The target is a STAS domain-containing protein from Gammaproteobacteria, and the sequence used may be just one domain of it. The site was a patch of strands and neighbouring loops, approached by a 113-residue nanobody.

Target sequence: MLEIKQNGAVLQFVGELNCHTVVAHWPFKLLATMPKQAVFDLGGLLHVDTAGLAWLIQQLAKAQQLGISLKFQQMPEQLRSLANVSDVLALLPTD

Starting nanobody: DVQLVESGGGLVQPGGSLRLSCAASESIAGINALAWYRQGPGEQRELVAVILKGGSTAYADSVKGRFTISRDNAKNMVYLLMSNLRPEDTAVYYCNRGYEGPWGQGTQVTVSS

Predicted complex (target, then binder):
């Protein structure tokens, strides 16, 4: 399960971001309605798989296309490790 | 490592209620996400409920409105209050801070019609 909760410019992700949960957010319509400076708070993600990581990278590309400065906060260590072994950690906009 | 021990399972009739408890060996005050998972017979373990340090919660659609997760940082306890139980809620319930383990023995909940 995955819940995405908005508080202003911050989207709080809670649960799991994987091949099963990303389907409900493809496309991610909420992104286009965000302020020009937006934050994904990832601290509530208990697990992310490669589909979830690909989805996050897609949101970065889409945000750039929309002129939205997107940052990630509170990246879980499991996600950081997955991004590292997938050779994409440097692409993620962390603090 | 924090050890998490589940208890409070049992046999209940459909429509019944149970409160599961998860006792931590160390302080949970600094742990951001704590969760309940369940695994039914022949099924994969699934996430049921999450509670964050700041109090935000999330639930699986199958249990929304029936289950309530809570945490008591002073007692190092996590709880799952289950109401209006159904036969499909029959599973071993696990408390954890992440999908990858380590996992405790869990506590069996059986809802028998």
């Amino acid at each position: 399960m995955l819940e995405i909760k908005q508080n202003g410019a911050v989207l709080q992700f809670v649960g799991e971001l994987n091949c099963h949960t990303v389907v409900a957010h493809w496309p991610f319509k909420l992104l286009a309605t965000m302020p020009k400076q937006a934050v994904f708070d990832l601290g509530g993600l208990l697990h992310v798989d490669t589909a979830g990581l690909a989805w996050l990278i897609q949101q970065l590309a889409k945000a750039q296309q929309l002129g939205i400065s997107l940052k990630f906060q509170q990246m879980p260590e499991q996600l950081r490790s997955l991004a590292n072994v997938s050779d994409v950690l440097a692409l993620l906009p962390t603090d | 490592d924090v050890q998490l021990v589940e208890s409070g399972g049992g046999l209940v009739q459909p429509g019944g209620s149970l409160r599961l408890s998860c006792a931590a060996s160390e302080s949970i005050a600094g742990i951001n996400a704590l969760a309940w998972y369940r695994q039914g017979p022949g099924e994969q373990r699934e996430l049921v409920a999450v509670i964050l340090k700041g109090g935000s919660t999330a639930y699986a659609d199958s249990v929304k409105g029936r289950f309530t997760i809570s945490r008591d940082n002073a007692k190092n306890m996590v709880y799952l209050l289950m109401s209006n139980l159904r036969p499909e809620d029959t599973a071993v319930y696990y408390c954890n801070r992440g999908y990858e383990g380590p996992w405790g023995q869990g506590t069996q909940v059986t809802v028998s019609s």

Every structure and effect described here came from computational prediction of the interface, not from measurement. Numbering is sequential along each chain rather than by an antibody scheme.

In the starting model, the nanobody's CDR2 lay against target E3, K5, Q12 and V14, with a backbone hydrogen bond from binder T57 to target K5. The framework joined in, with binder L47 resting on target M1, G15, E16 and L46. CDR1 and CDR3 met the target loop running from G43 to H47.

## Mutant 1: N32P+L52F

In CDR1, N32 hydrogen-bonded to the backbone of target G43, while L52 in CDR2 sat against target Q12, V14 and G44. The pair of mutations made for a far worse predicted binder.

The model could not place this mutant reliably. Proline has no side-chain hydrogen-bond donor, and phenylalanine may have been too bulky for the leucine's spot, but either could have been responsible.

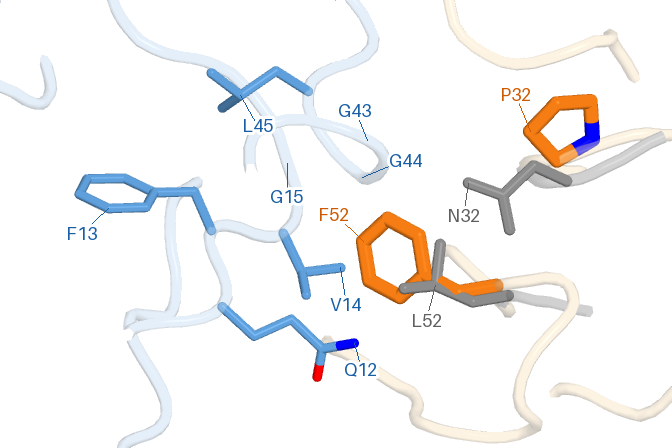
N32P+L52F laid onto the earlier design's pose near target Q12, V14, G43 and G44, with old side chains gray, new ones orange and target residues blue. The close-ups each come from a single predicted structure, whose polar contacts are dashed; the text counts only contacts that most of the models share.

## Mutant 2: G54S+A58L+Y99R

In CDR2, G54 had no stable contact and A58 touched target E3 and V14. Y99 in CDR3 leaned on target H47. Predicted engagement with the target intensified, and this mutant became the current lead.

L58 additionally reached target M1 and L2, while S54 only grazed target Q12. R99 kept the H47 contact and formed a salt bridge with target E16. Binder Y37 and E100 gained hydrogen bonds to target E16 and H47 respectively, though binder S56 and Y59 lost theirs. Charge pairing and wider packing plausibly helped, but their shares could not be separated.

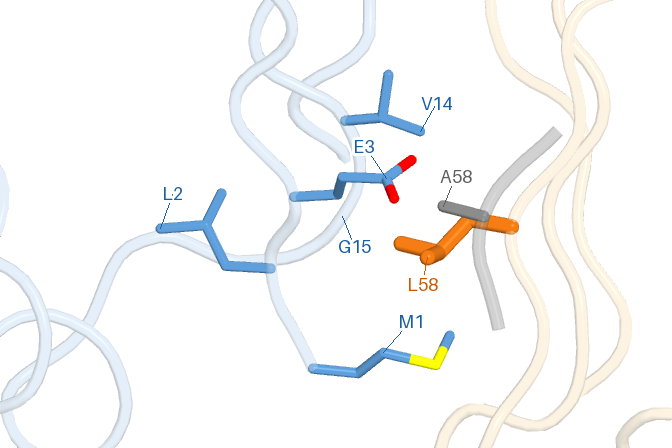
A58L beside target M1, L2, E3 and V14.

## Mutant 3: L52K+G98D+R99K

L52 covered target V14 and G44, G98 in CDR3 brushed target L46, and R99 paired with target E16. With these mutations in place, modelled binding was far weaker than for the current lead.

K99 preserved the salt bridge, so suspicion fell on the other changes. K52 retained only target V14, and D98 touched target Q78. Putting charges near the nonpolar V14 and L46 was probably costly, since charged groups resist losing their surrounding water.

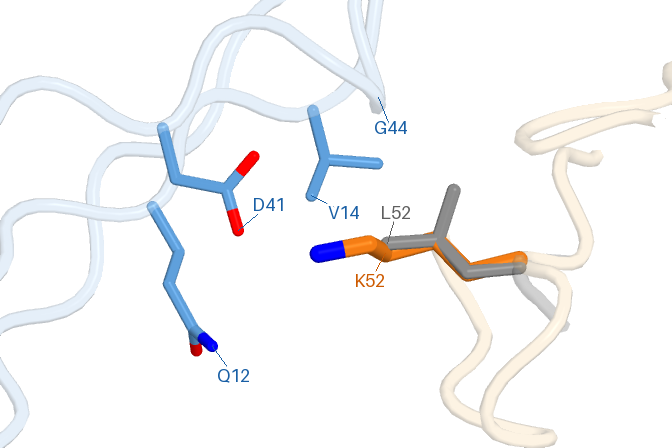
L52K with target Q12, V14, D41 and G44.

## Mutant 4: S54G+L58I+R99Y

S54 grazed target Q12, L58 spanned target M1, L2, E3 and V14, and R99 engaged target E16 and H47. The model said this combination weakened the interface.

I58 no longer reached target L2. Y99 kept target H47 and made a main-chain hydrogen bond with target L46, but target E16 lost both its salt bridge and its bond to binder Y37. Undoing much of what mutant 2 had added seemed the likely cause.

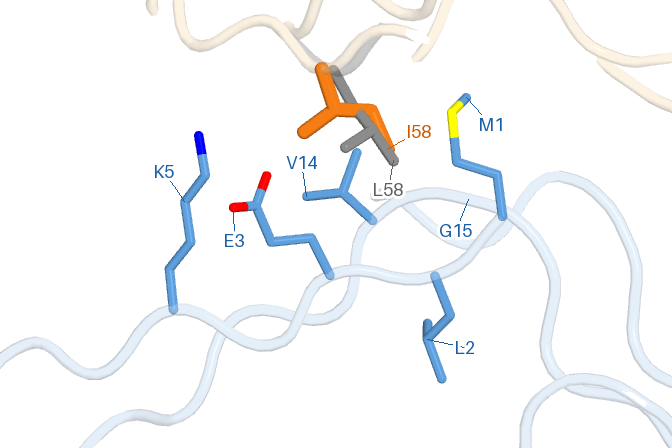
L58I among target M1, L2, E3 and V14.

## Mutant 5: S56Y+R99Y

S56 in CDR2 made only glancing contact with target Q12, and R99 held target E16 and H47. With both tyrosines present, the nanobody's hold was predicted to loosen.

Y56 hydrogen-bonded to target E3 and lay on K5 and V14, but Y99 merely skimmed target L46 and Q78. Binder Y37 again let go of target E16, and binder L52 of target G44. The new CDR2 contacts apparently did not cover those losses.

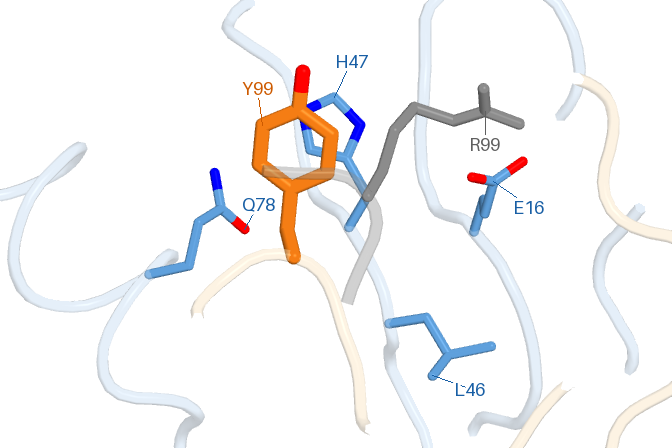
R99Y near target E16, L46, H47 and Q78.

## Mutant 6: N32R+Y59Q

N32 bonded to the backbone of target G43, and Y59 in CDR2 hardly reached target M1. The modelled complex bound less tightly than that of the current lead.

R32 traded the backbone bond for one to target Q74, while still touching G43. Q59 stayed peripheral, and binder L52 slipped off target G44. The long arginine may have fitted this loop less well, although the contacts gave no clear explanation.

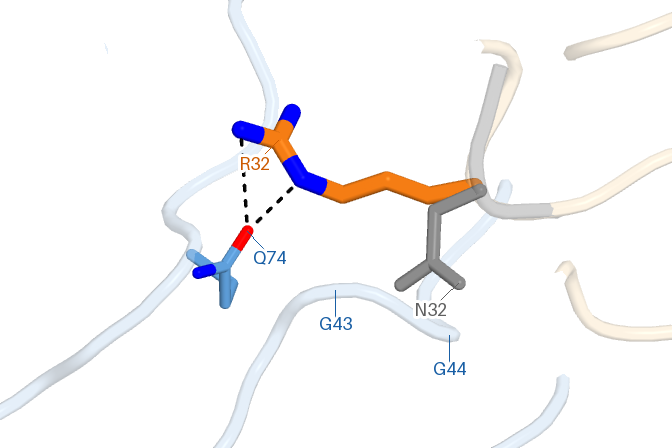
N32R with target G43, G44 and Q74.

## Mutant 7: L52N+L58I+Y59F

All three sites were in CDR2: L52 on target V14 and G44, L58 on target M1 through E3 and V14, and Y59 at the edge of target M1. Together the mutations made for a much poorer binder in the prediction.

No dependable binding pose emerged. Since L58I had appeared in a milder setback and Y59F only removed a hydroxyl, the polar asparagine facing target V14 was the leading suspect.

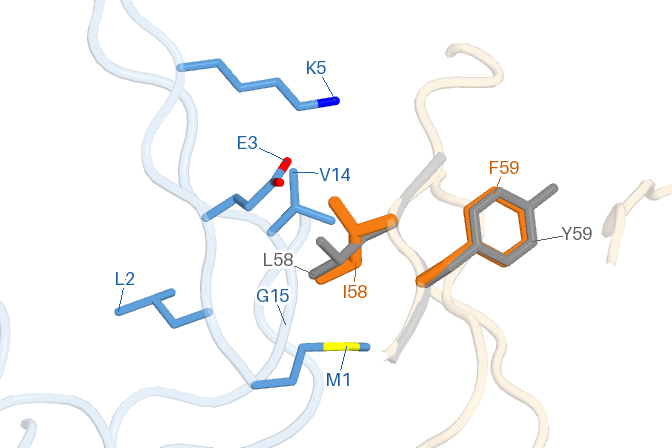
L58I+Y59F beside target M1, L2, E3 and V14.

## Mutant 8: L58S+G101Y

L58 lay across target M1, L2, E3 and V14, whereas G101 in CDR3 had no lasting target contact. Computed engagement with the target grew stronger, and this became the current lead, carrying S54 and R99 forward.

S58 hydrogen-bonded to target E3 and K5 while still touching V14, and binder S56 gained bonds to target K5 and Q12. A small hydroxyl plausibly suited these charged strand residues better than leucine did. The hydrogen bonds from binder Y37 and E100 disappeared. Y101 found no stable partner, though an indirect contribution could not be excluded.

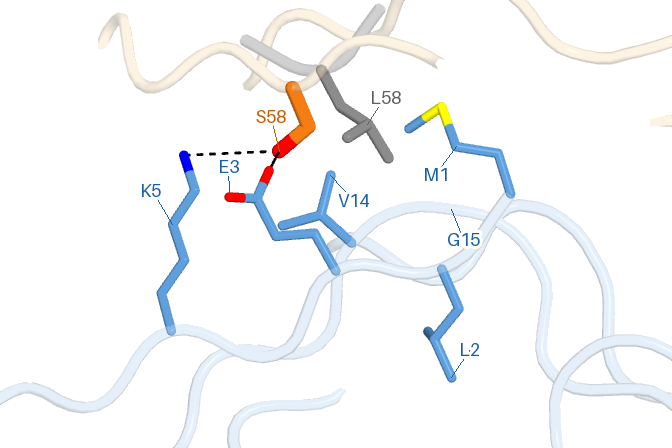
L58S with target M1, E3, K5 and V14.

## Mutant 9: A33Q+S58Q

A33 in CDR1 nestled against target G44 and L46, and S58 bonded to target E3 and K5. With both glutamines in place, predicted binding was far weaker than for the current lead.

Q33 found the backbone of target L45. Q58 kept a hydrogen bond to target K5 but not E3, and binder S56 lost its bonds to target K5 and Q12. The longer side chains may have disturbed a close fit.

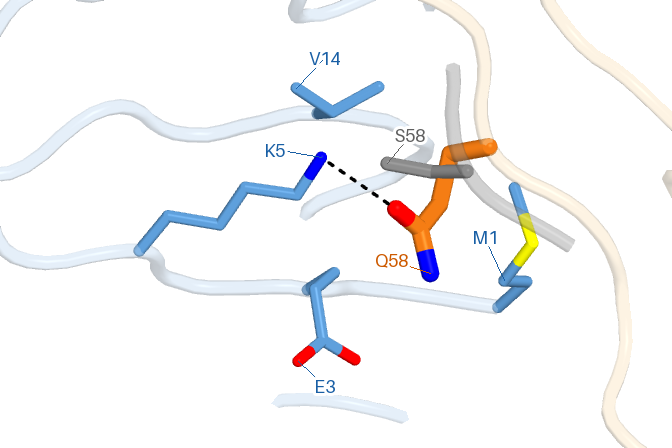
S58Q next to target M1, E3, K5 and V14.

## Mutant 10: A33M+L52M+S58D

A33 touched target G44 and L46, L52 covered target Q12, V14 and G44, and S58 bridged target E3 and K5. According to the model, the three mutations greatly weakened the interface.

The placement was too uncertain to read contacts from. Methionine may have crowded position 33, and D58 could have been repelled by target E3 despite the nearby K5.

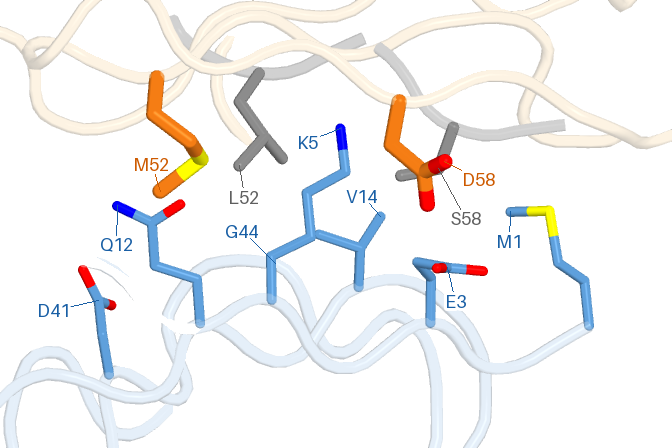
L52M+S58D with target E3, K5, Q12, V14 and G44.

## Mutant 11: A33Q+L52Q+R97H

A33 and L52 together covered target Q12, V14, G44 and L46, while R97 in CDR3 just brushed target L46. Given these mutations, the nanobody's grip was expected to loosen sharply.

Q33 bonded to the backbone of target G43, but binder N32 lost that same interaction. Q52 made only faint contact with the leucine's former partners, and binder A35 came off target L46. Swapping compact nonpolar packing for flexible polar groups was probably a poor trade.

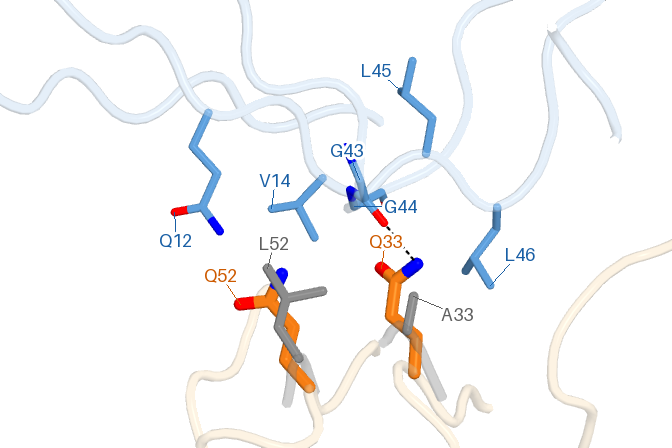
A33Q+L52Q near target Q12, V14, G43, G44 and L46.

## Mutant 12: A33W+R99N

A33 sat on target G44 and L46, and R99 engaged target E16 and H47. The resulting complex was predicted to bind far less tightly than the current lead's.

The model settled on no convincing arrangement. Asparagine could not supply the salt bridge, and tryptophan was probably much too large for a position so close to the target backbone.

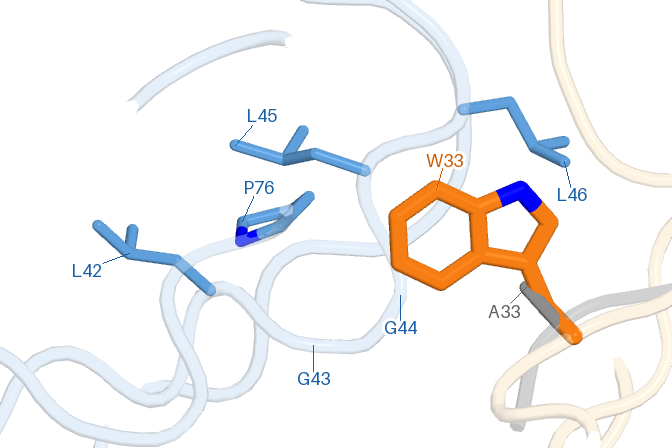
A33W laid onto the earlier design's pose, with target G43, G44, L45 and L46.

## Mutant 13: V50D+Y59T

V50 in CDR2 contacted the hydrophobic target residues M1, V14 and L46, while Y59 skimmed target M1 and E3. These mutations made for a far worse binder in the model.

D50 kept only target L46, and T59 remained marginal. Binder S56 lost its bond to target Q12, and binder S58 lost its K5 bond and V14 contact, although binder Y37 regained target E16. A carboxylate in this greasy patch was the likeliest problem.

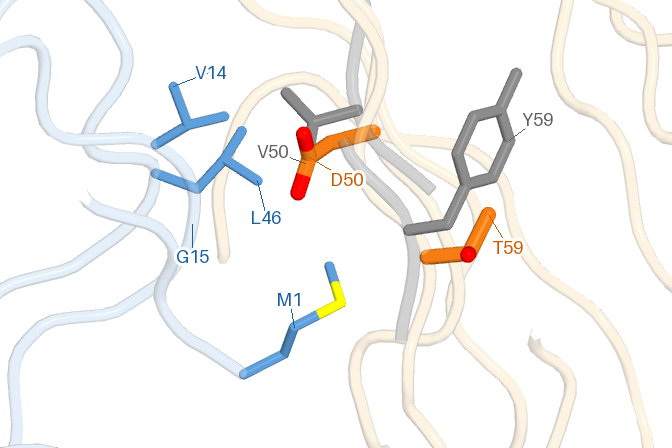
V50D+Y59T with target M1, V14, G15 and L46.

## Mutant 14: Y59L+G98W

Both old residues made only light contact, Y59 with target M1 and E3, and G98 with target L46. Predicted engagement with the target faded severely.

There was no trustworthy pose to inspect. A glycine with little contact can still matter by leaving room or allowing a loop to bend, and tryptophan may have prevented either. An effect of Y59L also remained possible.

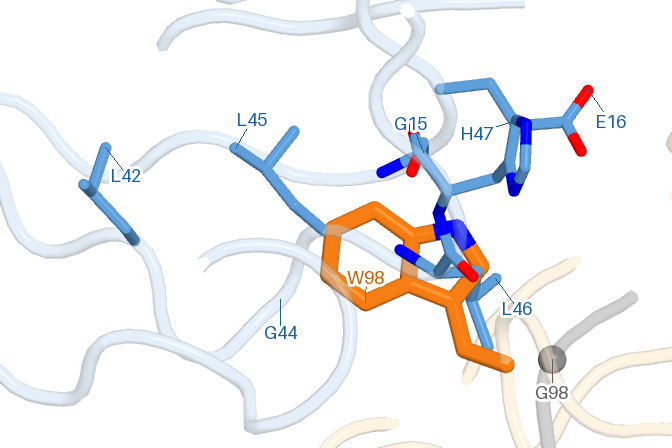
G98W laid onto the earlier design's pose near target E16, L45, L46 and H47.

## Mutant 15: N32Y+R99V

N32 bonded to the backbone of target G43, and R99 touched target H47 and formed the salt bridge with E16. With this pair in place, computed binding was about the same as for the current lead, which was retained.

Y32 hydrogen-bonded to target Q12 and D41 and lay against G43 and Q74. V99 kept target H47 and made a main-chain bond with L46. Neither the G43 bond nor the salt bridge was therefore indispensable, perhaps because the new contacts compensated.

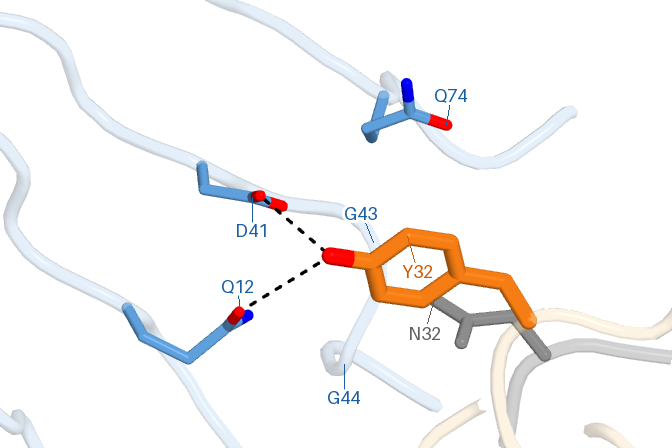
N32Y among target Q12, D41, G43 and Q74.

## Mutant 16: A33L+S58I+Y59L

A33 rested on target G44 and L46, S58 bonded to target E3 and K5, and Y59 grazed target M1 and E3. The model indicated a drastically weakened interface.

This mutant could not be positioned with confidence. Isoleucine lacked the serine's hydroxyl, and leucine may have overfilled position 33, though neither change was tested alone.

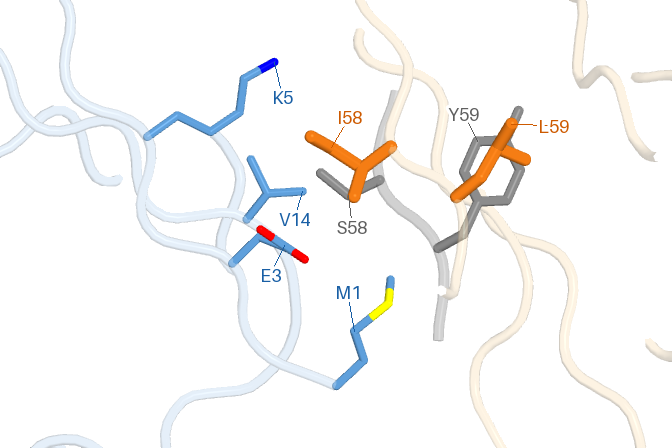
S58I+Y59L beside target M1, E3, K5 and V14.

## The best design and what the predictions favored

Mutant 8 was the overall best, with far better predicted binding than the starting nanobody. It differed from the start by G54S+A58S+Y99R+G101Y.

Final nanobody: DVQLVESGGGLVQPGGSLRLSCAASESIAGINALAWYRQGPGEQRELVAVILKSGSTSYADSVKGRFTISRDNAKNMVYLLMSNLRPEDTAVYYCNRGREYPWGQGTQVTVSS

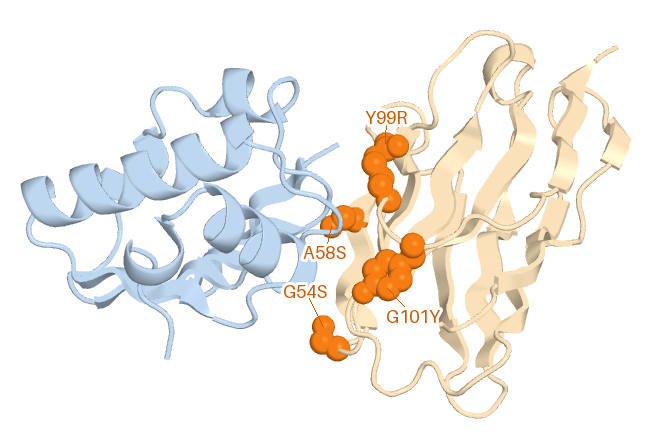
The whole final complex, with the target pale blue, the binder pale orange and side chains that differ from the start as orange spheres.

The predictions favored a compact nonpolar centre, with binder A33, A35, L47, V50 and L52 covering target M1, V14, G44 and L46. Beside it, they favored small hydrogen-bonding residues, with binder S56, S58 and the T57 backbone meeting target E3, K5 and Q12. Binder N32 against the target G43 backbone and R99 against target E16 and H47 completed the interface, although tyrosine and valine together served about equally there. Binder S54 and Y101 were carried along without a clear contact role.

The changes to avoid, by these predictions, were a larger side chain at binder position 33, a charge at 50, and replacement of L52 or G98. Every mutant containing one of these fared far worse. Each also carried other mutations, so the repeated patterns at 33 and 52 were firmer lessons than any single substitution.